# Shaping a minibinder against a Pseudomonas DUF2092 protein

The target is a DUF2092 domain-containing protein from Pseudomonas. Its binding site comprises a strand near the C-terminus and a neighbouring surface of aromatic, aliphatic and charged side chains.

Target sequence: MKRNLKLFCLLAATASLNVHADDPPATEVVRNPQVINKVIDMGEYLRSLSQFEVTAAVSRDTVLDSGQKIEIASKNTLLVVGHDRLYALSDGDNNTREFFYNGKKLTQYSPYLNYYTTVDAPKTIQETLHLVEQHYGIQVPMEDMFLFGSDQAQIDALQSALYIGPSTVNGQLCDHLAFRQPGVDWQLWITRAEKPLPCKLVITTTDDPSFPQYSAVYRWNLKPVIKPSAFTFTPQKGDVAIALKKTSE

Starting minibinder, 68 residues: MRRRRFYLARLGGKEFFVEIDEDDDYQSVTLKDAETGEEIEFEFDERPNAEQLELILKDLIEQLVEKL

A model of the two together, with the target as the first chain:
């Protein structure tokens, strides 16, 4: 049935192949609007916060050349004030990286390799995250916190949105939601509270035969103690500065 | 006295052309994704030793290869 879709070289055959949409059981196609609204409401609440700290226990599958799937772990921290101050830490099995954004510059620092790079950055966190990835390939941990429910194209691409049920995550009662979109299945746990926060996120890459997963379990502090220097990087003796150039295009 | 070194690095199923261009005062490195042709160039304020340079290059390439 689906295995014959290798005829997707049908791009070369301009035959008006009216391939009926893959005839899955009709009972599986459910885009529950209340589930989608829970993600939107949570994302709006996150973007309304004047400050927060979130830590994540992260687990990520890596597929070796042999096809063997192994798990790599990290503990990530994100500290945010307003729209223009960010500190992030990725403290993982393989490496440790820190990120400092002060509304003007973003610095990525590798404390165990003693090198850093600083780039000019836009005035807001969201603009900065987009531009540094696009121009320099810099990815800041847990940027999803700024994006949940905000991308209408992603919402439109959802093939299913299901309410799975109540679930306890680190002693916190959450609603467990599941989503499917092209190439990705994902699951989100949201606190059962007037002010909804994500409890857990699981992302499964479904267009890789190993179905590698990413998972994050969150702990929140909405009243963090913030030091004045939290968003400013100061080089230590022995740190090496690297000047990055924009990627072409 | 300029020196240029080239080699191919492979990590995470991706290949990168690595060019190291140095003179008495500085060292620059270019990473070029062999499949897409995209380039990242960087320069060091203080010239690292060979071991440190290899570790830094590996860390930068790993960032470019990470899927999430």
């Amino acid at each position: 049935m689906k295995r014959n879709l290798k005829l997707f070289c049908l791009l070369a055959a301009t035959a008006s192949l009216n391939v009926h949409a893959d005839d899955p059981p009709a009972t599986e196609v459910v885009r529950n609007p209340q589930v989608i609204n829970k993600v939107i409401d949570m994302g709006e609440y996150l973007r309304s916060l004047s400050q927060f700290e979130v830590t994540a226990a992260v687990s990520r599958d890596t597929v070796l050349d042999s096809g063997q799937k192994i798990e790599i772990a990290s503990k990530n921290t994100l500290l945010v004030v307003g729209h223009d101050r960010l500190y992030a830490l990725s403290d993982g099995d393989n490496n440790t990286r820190e990120f400092f954004y002060n509304g003007k510059k973003l610095t990525q620092y590798s404390p165990y390799l003693n090198y850093y790079t600083t780039v000019d950055a836009p005035k807001t966190i969201q603009e900065t995250l987009h531009l540094v990835e696009q121009h320099y390939g810099i990815q800041v941990p847990m940027e999803d916190m700024f994006l949940f429910g905000s991308d209408q194209a992603q919402i439109d691409a959802l093939q299913s949105a299901l309410y799975i049920g109540p679930s306890t995550v680190n002693g916190q009662l959450c609603d467990h939601l599941a989503f499917r979109q092209p190439g990705v299945d994902w699951q989100l746990w949201i606190t059962r509270a007037e002010k909804p926060l994500p409890c857990k996120l699981v992302i499964t890459t479904t267009d890789d035969p190993s179905f590698p997963q990413y998972s994050a379990v969150y702990r929140w502090n909405l009243k963090p103690v913030i030091k004045p220097s939290a968003f400013t990087f100061t080089p230590q003796k022995g740190d090496v500065a690297i000047a990055l150039k924009k990627t072409s295009e | 006295m300029r020196r240029r070194r080239f080699y191919l690095a492979r990590l995470g199923g991706k290949e990168f052309f690595v060019e190291i261009d140095e003179d008495d005062d500085y060292q620059s490195v270019t990473l070029k994704d062999a499949e897409t042709g995209e380039e990242i160039e960087f320069e060091f304020d203080e010239r690292p030793n060979a071991e440190q340079l290899e570790l830094i290059l590996k860390d930068l390439i790993e960032q470019l290869v990470e899927k999430l």

All structures and binding outcomes here are computed predictions, not measurements.

The binder's fourth strand pairs with the backbone of target Ala241, Ala243 and Lys245, while its helix lies against target Arg97, Leu113 and Tyr115. Each round mutates the parent, meaning the best binder so far.

## The helix face

Round 1 changes glutamate 62 to glutamine, where the binder only grazes target Asn95 and Arg97. Following this mutation, it is predicted to bind about as tightly as the parent, which is retained. Glutamine makes the same glancing contacts, suggesting that the charge matters little.

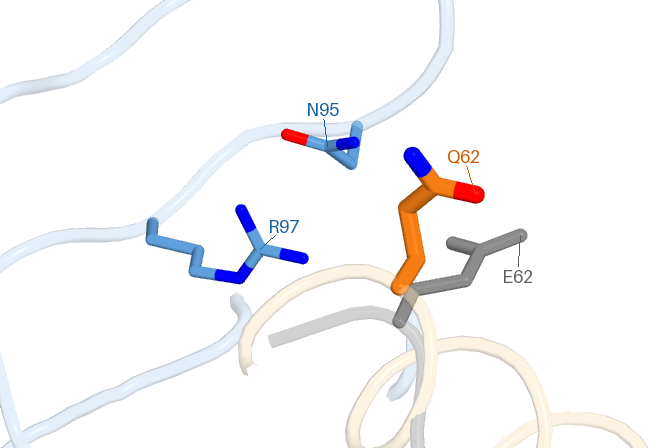
Glutamate 62 (gray) to glutamine (orange), with target Asn95 and Arg97 in blue. Here and below, any dashes link polar atoms that lie close in one sampled model; the text counts only contacts that most of the models share.

Round 2 combines arginine 10 to histidine, glutamine 52 to glutamate, leucine 55 to glutamate and glutamate 62 to methionine. Binder Leu55 rests on target Leu113; the others merely brush the target. When these enter the parent, predicted binding declines sharply. No reliable pose emerges. Placing charge against a leucine may be costly, but that mutation is not isolated.

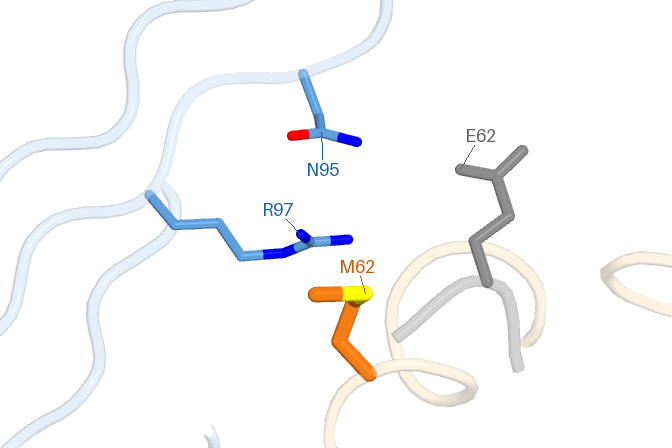
Glutamate 62 to methionine, overlaid on the parent's pose near target Asn95 and Arg97.

Round 3 changes leucine 60 to phenylalanine, at a contact with target Tyr115. Modelled binding afterwards is weaker. The binder's placement becomes uncertain, so contacts cannot explain the loss.

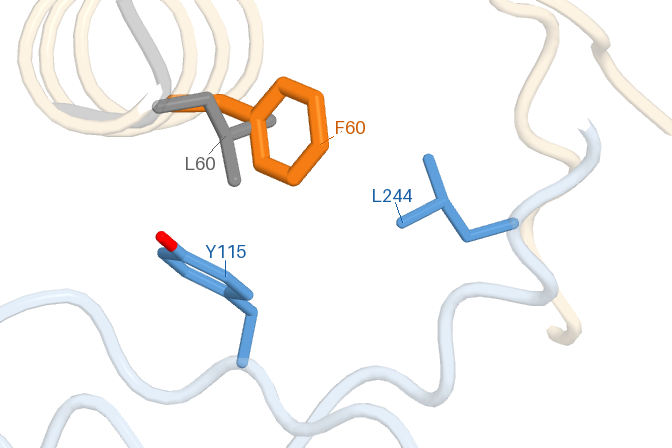
Leucine 60 to phenylalanine, with target Tyr115 and Leu244.

Round 4 changes leucine 55 to tyrosine and isoleucine 56 to alanine, replacing the respective partners of target Leu113 and Tyr115. The computed verdict is greatly reduced binding. There is no dependable pose, though enlarging one side chain while shrinking its neighbour could spoil the helix's fit.

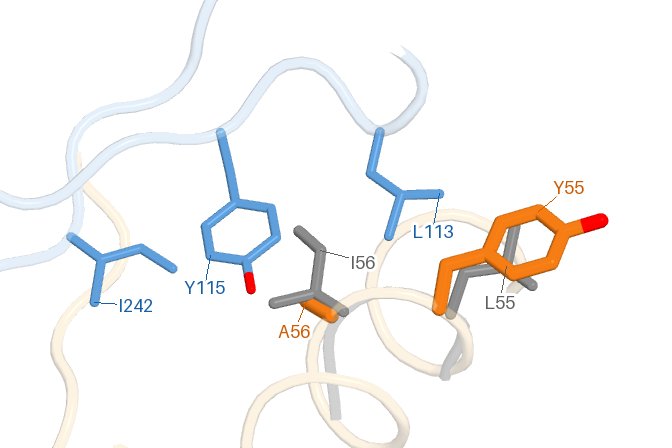
Leucine 55 to tyrosine and isoleucine 56 to alanine, overlaid on the parent's pose near target Leu113, Tyr115 and Ile242.

## The periphery and the strand–helix surface

Round 5 changes lysine 14 to arginine and leucine 68 to serine. Binder Lys14 has no lasting target contact, and Leu68 skims target Arg60. Predicted binding goes up, making this the new parent. Neither new residue holds the target, but binder Gln52 now hydrogen-bonds to the backbone of target Asn114 and meets Val240, so the benefit may be indirect.

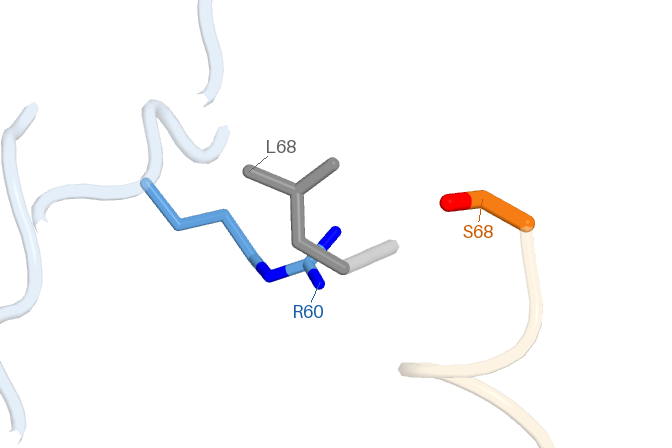
Leucine 68 to serine near target Arg60, with the old binder overlaid on the new pose.

Round 6 combines leucine 11 to alanine, phenylalanine 42 to leucine, aspartate 45 to alanine and leucine 60 to phenylalanine. Binder Leu11 has no stable target partner, Phe42 covers target Ile242 and Leu244, Asp45 grazes target Ala241, and Leu60 meets target Tyr115. Following these mutations, the binder is expected to bind far more tightly and becomes the parent.

The pose shifts. Binder Leu42 keeps both partners, Ala45 lies against target Ala241 and pairs with its backbone, and Phe60 reaches target Leu244. Contacts also appear with target Tyr136, Gly137 and Thr247. Since Phe60 alone was unfavourable, its effect probably depends on its surroundings; perhaps the smaller Leu42 makes room.

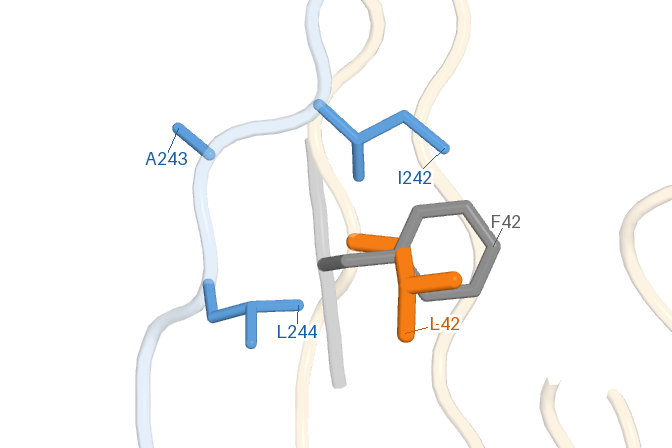
Phenylalanine 42 to leucine, with target Ile242, Ala243 and Leu244.

Round 7 changes isoleucine 56 to arginine and glutamate 62 to lysine. The first sits on target Tyr115; the second brushes target Arg97. With both introduced, modelled binding declines steeply. No trustworthy pose remains, plausibly because positive charge suits neither a nonpolar contact nor an arginine's vicinity.

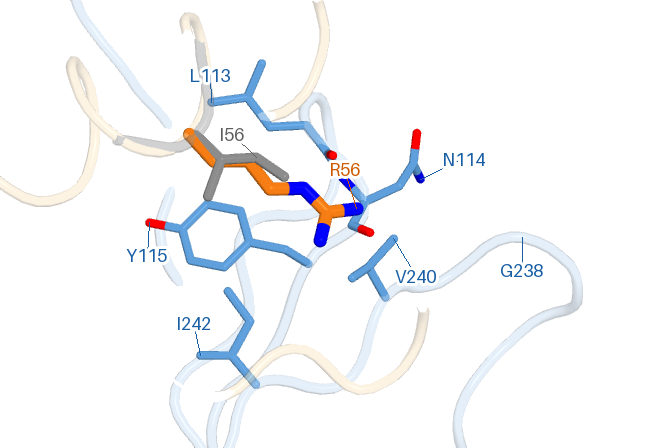
Isoleucine 56 to arginine, overlaid on the parent's pose near target Leu113, Tyr115, Val240 and Ile242.

Round 8 combines glutamate 39 to isoleucine, isoleucine 40 to tyrosine, leucine 64 to methionine and glutamate 66 to aspartate. In order, the old residues engage target Thr247, Tyr136 with Leu244, Gly137, and Arg97. Predicted binding afterwards is much weaker. The strand keeps its partners, but binder Met64 disengages and Asp66 trades the salt bridge for a backbone hydrogen bond with target Asn4. No single cause can be separated out.

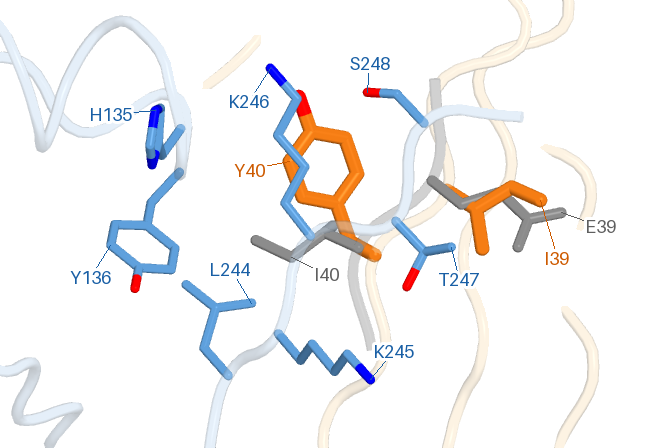
Isoleucine 40 to tyrosine and glutamate 39 to isoleucine, with target Tyr136, Leu244, Lys246 and Thr247.

Round 9 combines glutamate 38 to glutamine, leucine 42 to valine, leucine 55 to asparagine and glutamate 66 to glycine. Binder Glu38 is unengaged, Leu42 touches target Ile242 and Leu244, Leu55 meets target Leu113, and Glu66 pairs with target Arg97. The computed verdict is greatly reduced binding. Binder Gln38 reaches target Thr247 and Val42 keeps its partners, but Asn55 makes little contact and the salt bridge disappears. Poorer hydrophobic packing may contribute.

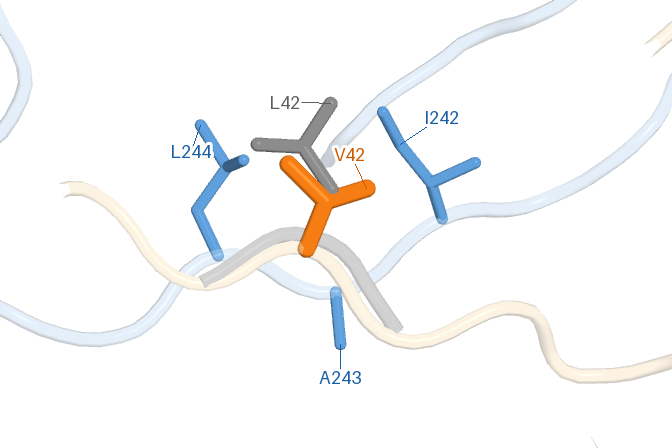
Leucine 42 to valine, with target Ile242, Ala243 and Leu244.

Round 10 changes leucine 42 to phenylalanine, alanine 45 to aspartate, arginine 47 to glutamate and lysine 67 to glutamate. The first two hold the target strand, binder Arg47 has no steady partner, and Lys67 skims target Arg60. Predicted binding is far down against the parent, with no credible pose. Undoing part of round 6 may be responsible, as may the added negative charge.

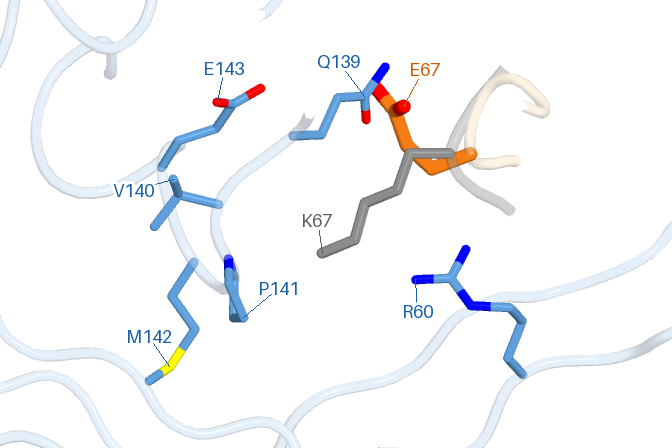
Lysine 67 to glutamate, overlaid on the parent's pose near target Arg60, Gln139 and Glu143.

## Around target Arg97 and Tyr115

Round 11 combines glutamate 38 to aspartate, leucine 55 to methionine, isoleucine 56 to leucine and aspartate 59 to glutamate. Binder Glu38 is unengaged, while Leu55 and Ile56 meet target Leu113 and Tyr115 respectively. Binder Asp59 touches both, hydrogen-bonds to that tyrosine, and holds target Arg97 through a salt bridge and a backbone hydrogen bond.

When these mutations enter the parent, predicted binding declines sharply. Binder Met55 and Leu56 keep their partners, but Glu59 loses target Arg97 and Tyr115 and bonds to Ser110 instead. One extra methylene probably misplaces the carboxylate, although the other mutations could contribute.

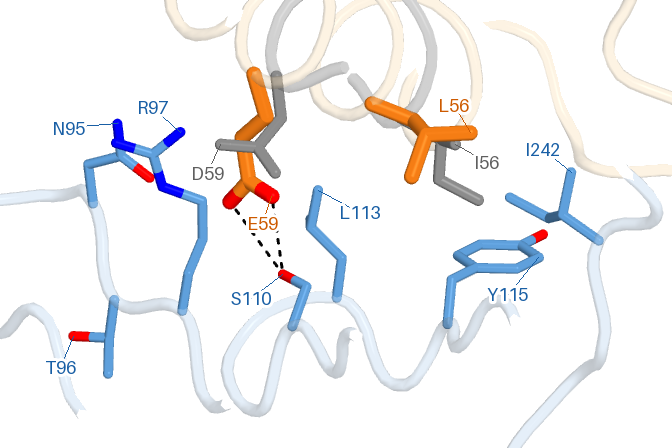
Aspartate 59 to glutamate and isoleucine 56 to leucine, with target Arg97, Ser110, Leu113, Tyr115 and Ile242.

Round 12 revisits glutamate 62 to glutamine, at the fringe of target Arg97. Modelled binding is about the same, and the parent stays. Glutamine only brushes target Asn95 and Arg97, again suggesting a peripheral role.

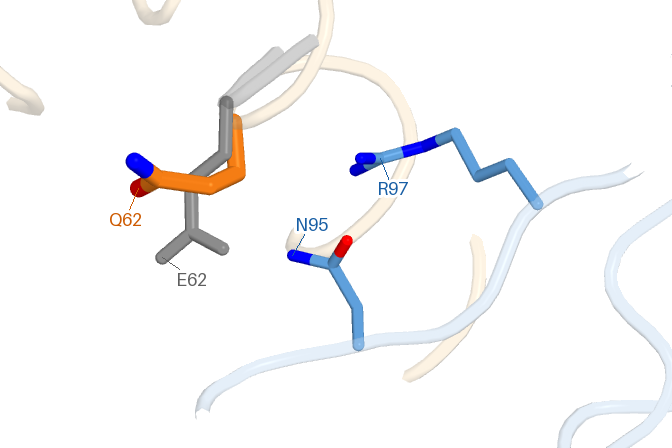
Glutamate 62 to glutamine, with target Asn95 and Arg97.

Round 13 changes only aspartate 59 to phenylalanine, at the polar links to target Arg97 and Tyr115. The predicted verdict is greatly reduced binding. The ring touches target Asn95, Arg97, Gln108, Leu113 and Tyr115 but supplies no salt bridge or hydrogen bond. Together with round 11, this suggests that both aspartate's charge and its short reach matter.

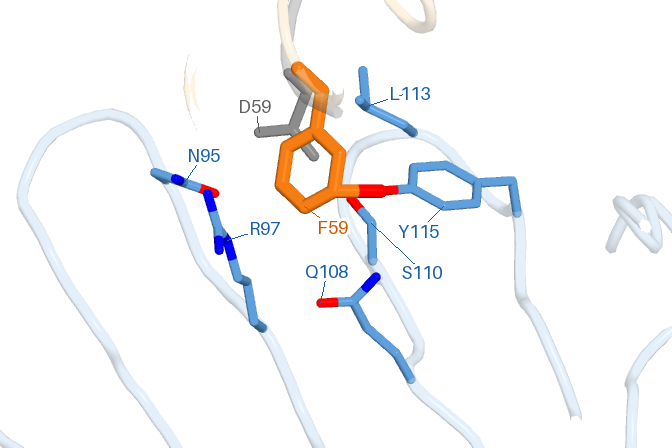
Aspartate 59 to phenylalanine, with target Asn95, Arg97, Gln108, Leu113 and Tyr115.

## Along the paired strands

Round 14 changes glutamate 41 to leucine, where the binder pairs with the backbone of target Lys245. Computed binding goes up, and this becomes the parent. Leucine keeps the pairing and nestles against target Lys245 and Thr247, while binder Glu38 gains a salt bridge to target Lys246. Lysine's long hydrocarbon stem probably offers leucine a useful nonpolar surface.

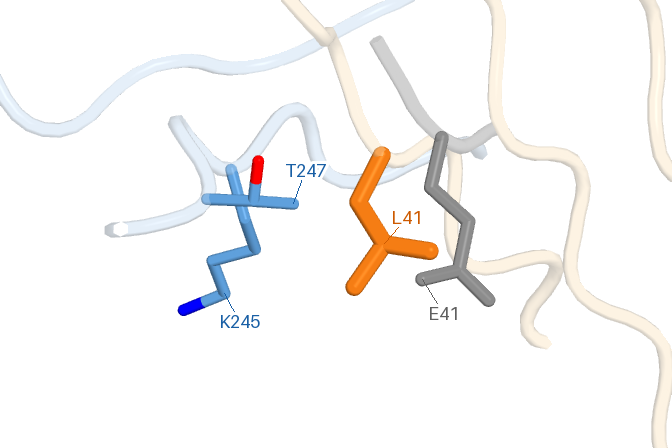
Glutamate 41 to leucine, with target Lys245 and Thr247.

Round 15 combines leucine 41 to isoleucine, phenylalanine 60 to leucine, glutamate 62 to glutamine and glutamate 66 to lysine. Binder Leu41 contacts target Lys245 and Thr247, and Phe60 contacts target Tyr115, Thr117, Ile138 and Leu244. Binder Glu62 grazes target Arg97, with which Glu66 forms a salt bridge.

Following these mutations, the binder is expected to bind about as tightly as the parent, which stays. Binder Ile41 preserves the pairing, Leu60 returns to target Tyr115, and Gln62 and Lys66 disengage. That salt bridge seems dispensable here, though a new contact between binder Leu64 and target Tyr136 may compensate.

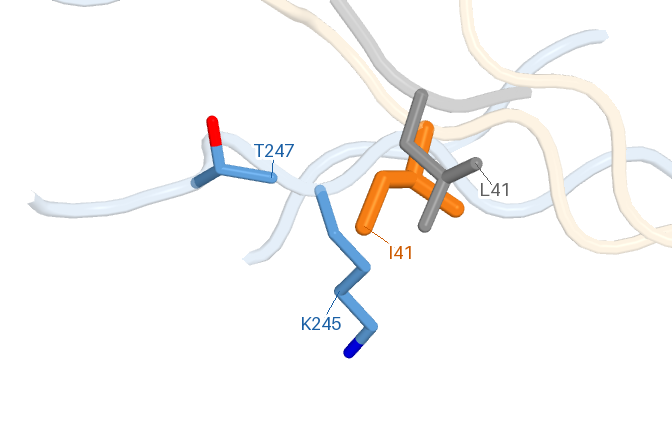
Leucine 41 to isoleucine, with target Lys245 and Thr247.

Round 16 changes isoleucine 40 to leucine, against target Tyr136. With this introduced, predicted binding declines. The local contact survives, but others rearrange, and binder Phe44 and Ile56 both lose target Val240. Isoleucine's beta-branched shape, which favours strands, may position this segment better.

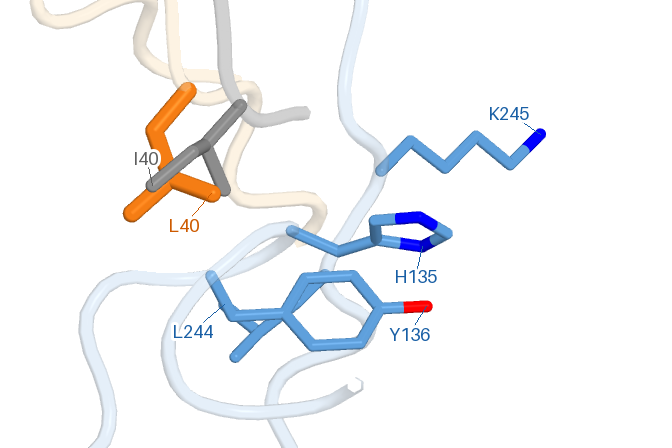
Isoleucine 40 to leucine, with target His135, Tyr136, Leu244 and Lys245.

## The whole interface

The best design comes from round 14, also carries the mutations of rounds 5 and 6, and is predicted to bind far better than the start.

Final sequence: MRRRRFYLARAGGREFFVEIDEDDDYQSVTLKDAETGEEILLEFAERPNAEQLELILKDFIEQLVEKS

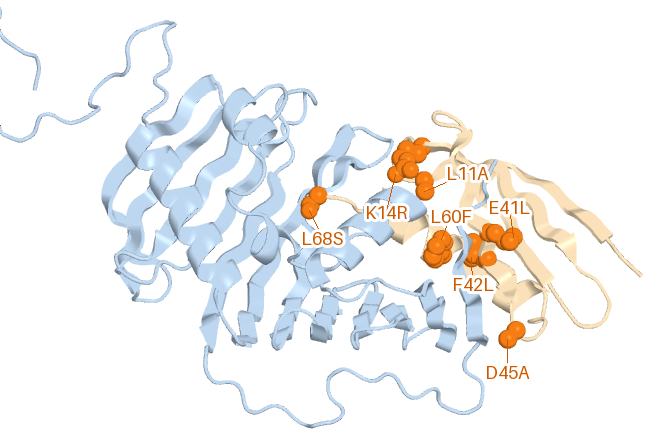
The final complex, with the target pale blue, the binder pale orange and side chains differing from the start as orange spheres.

The predictions favour a binder strand paired with target Ala241, Ala243 and Lys245. On that strand they prefer isoleucine at 40 and an aliphatic residue at 41, with Leu42 and the nearby Ala45 supported only as part of a group.

On the binder helix, they favour aspartate at 59, facing target Arg97 and Tyr115, flanked by hydrophobic residues at 55, 56 and 60. The best size at 60 appears to depend on its neighbours, while 62 accepts glutamate or glutamine. The predictions argue against lengthening Asp59 or making it aromatic and, less certainly because those mutations came in groups, against polar or charged residues at 55 and 56.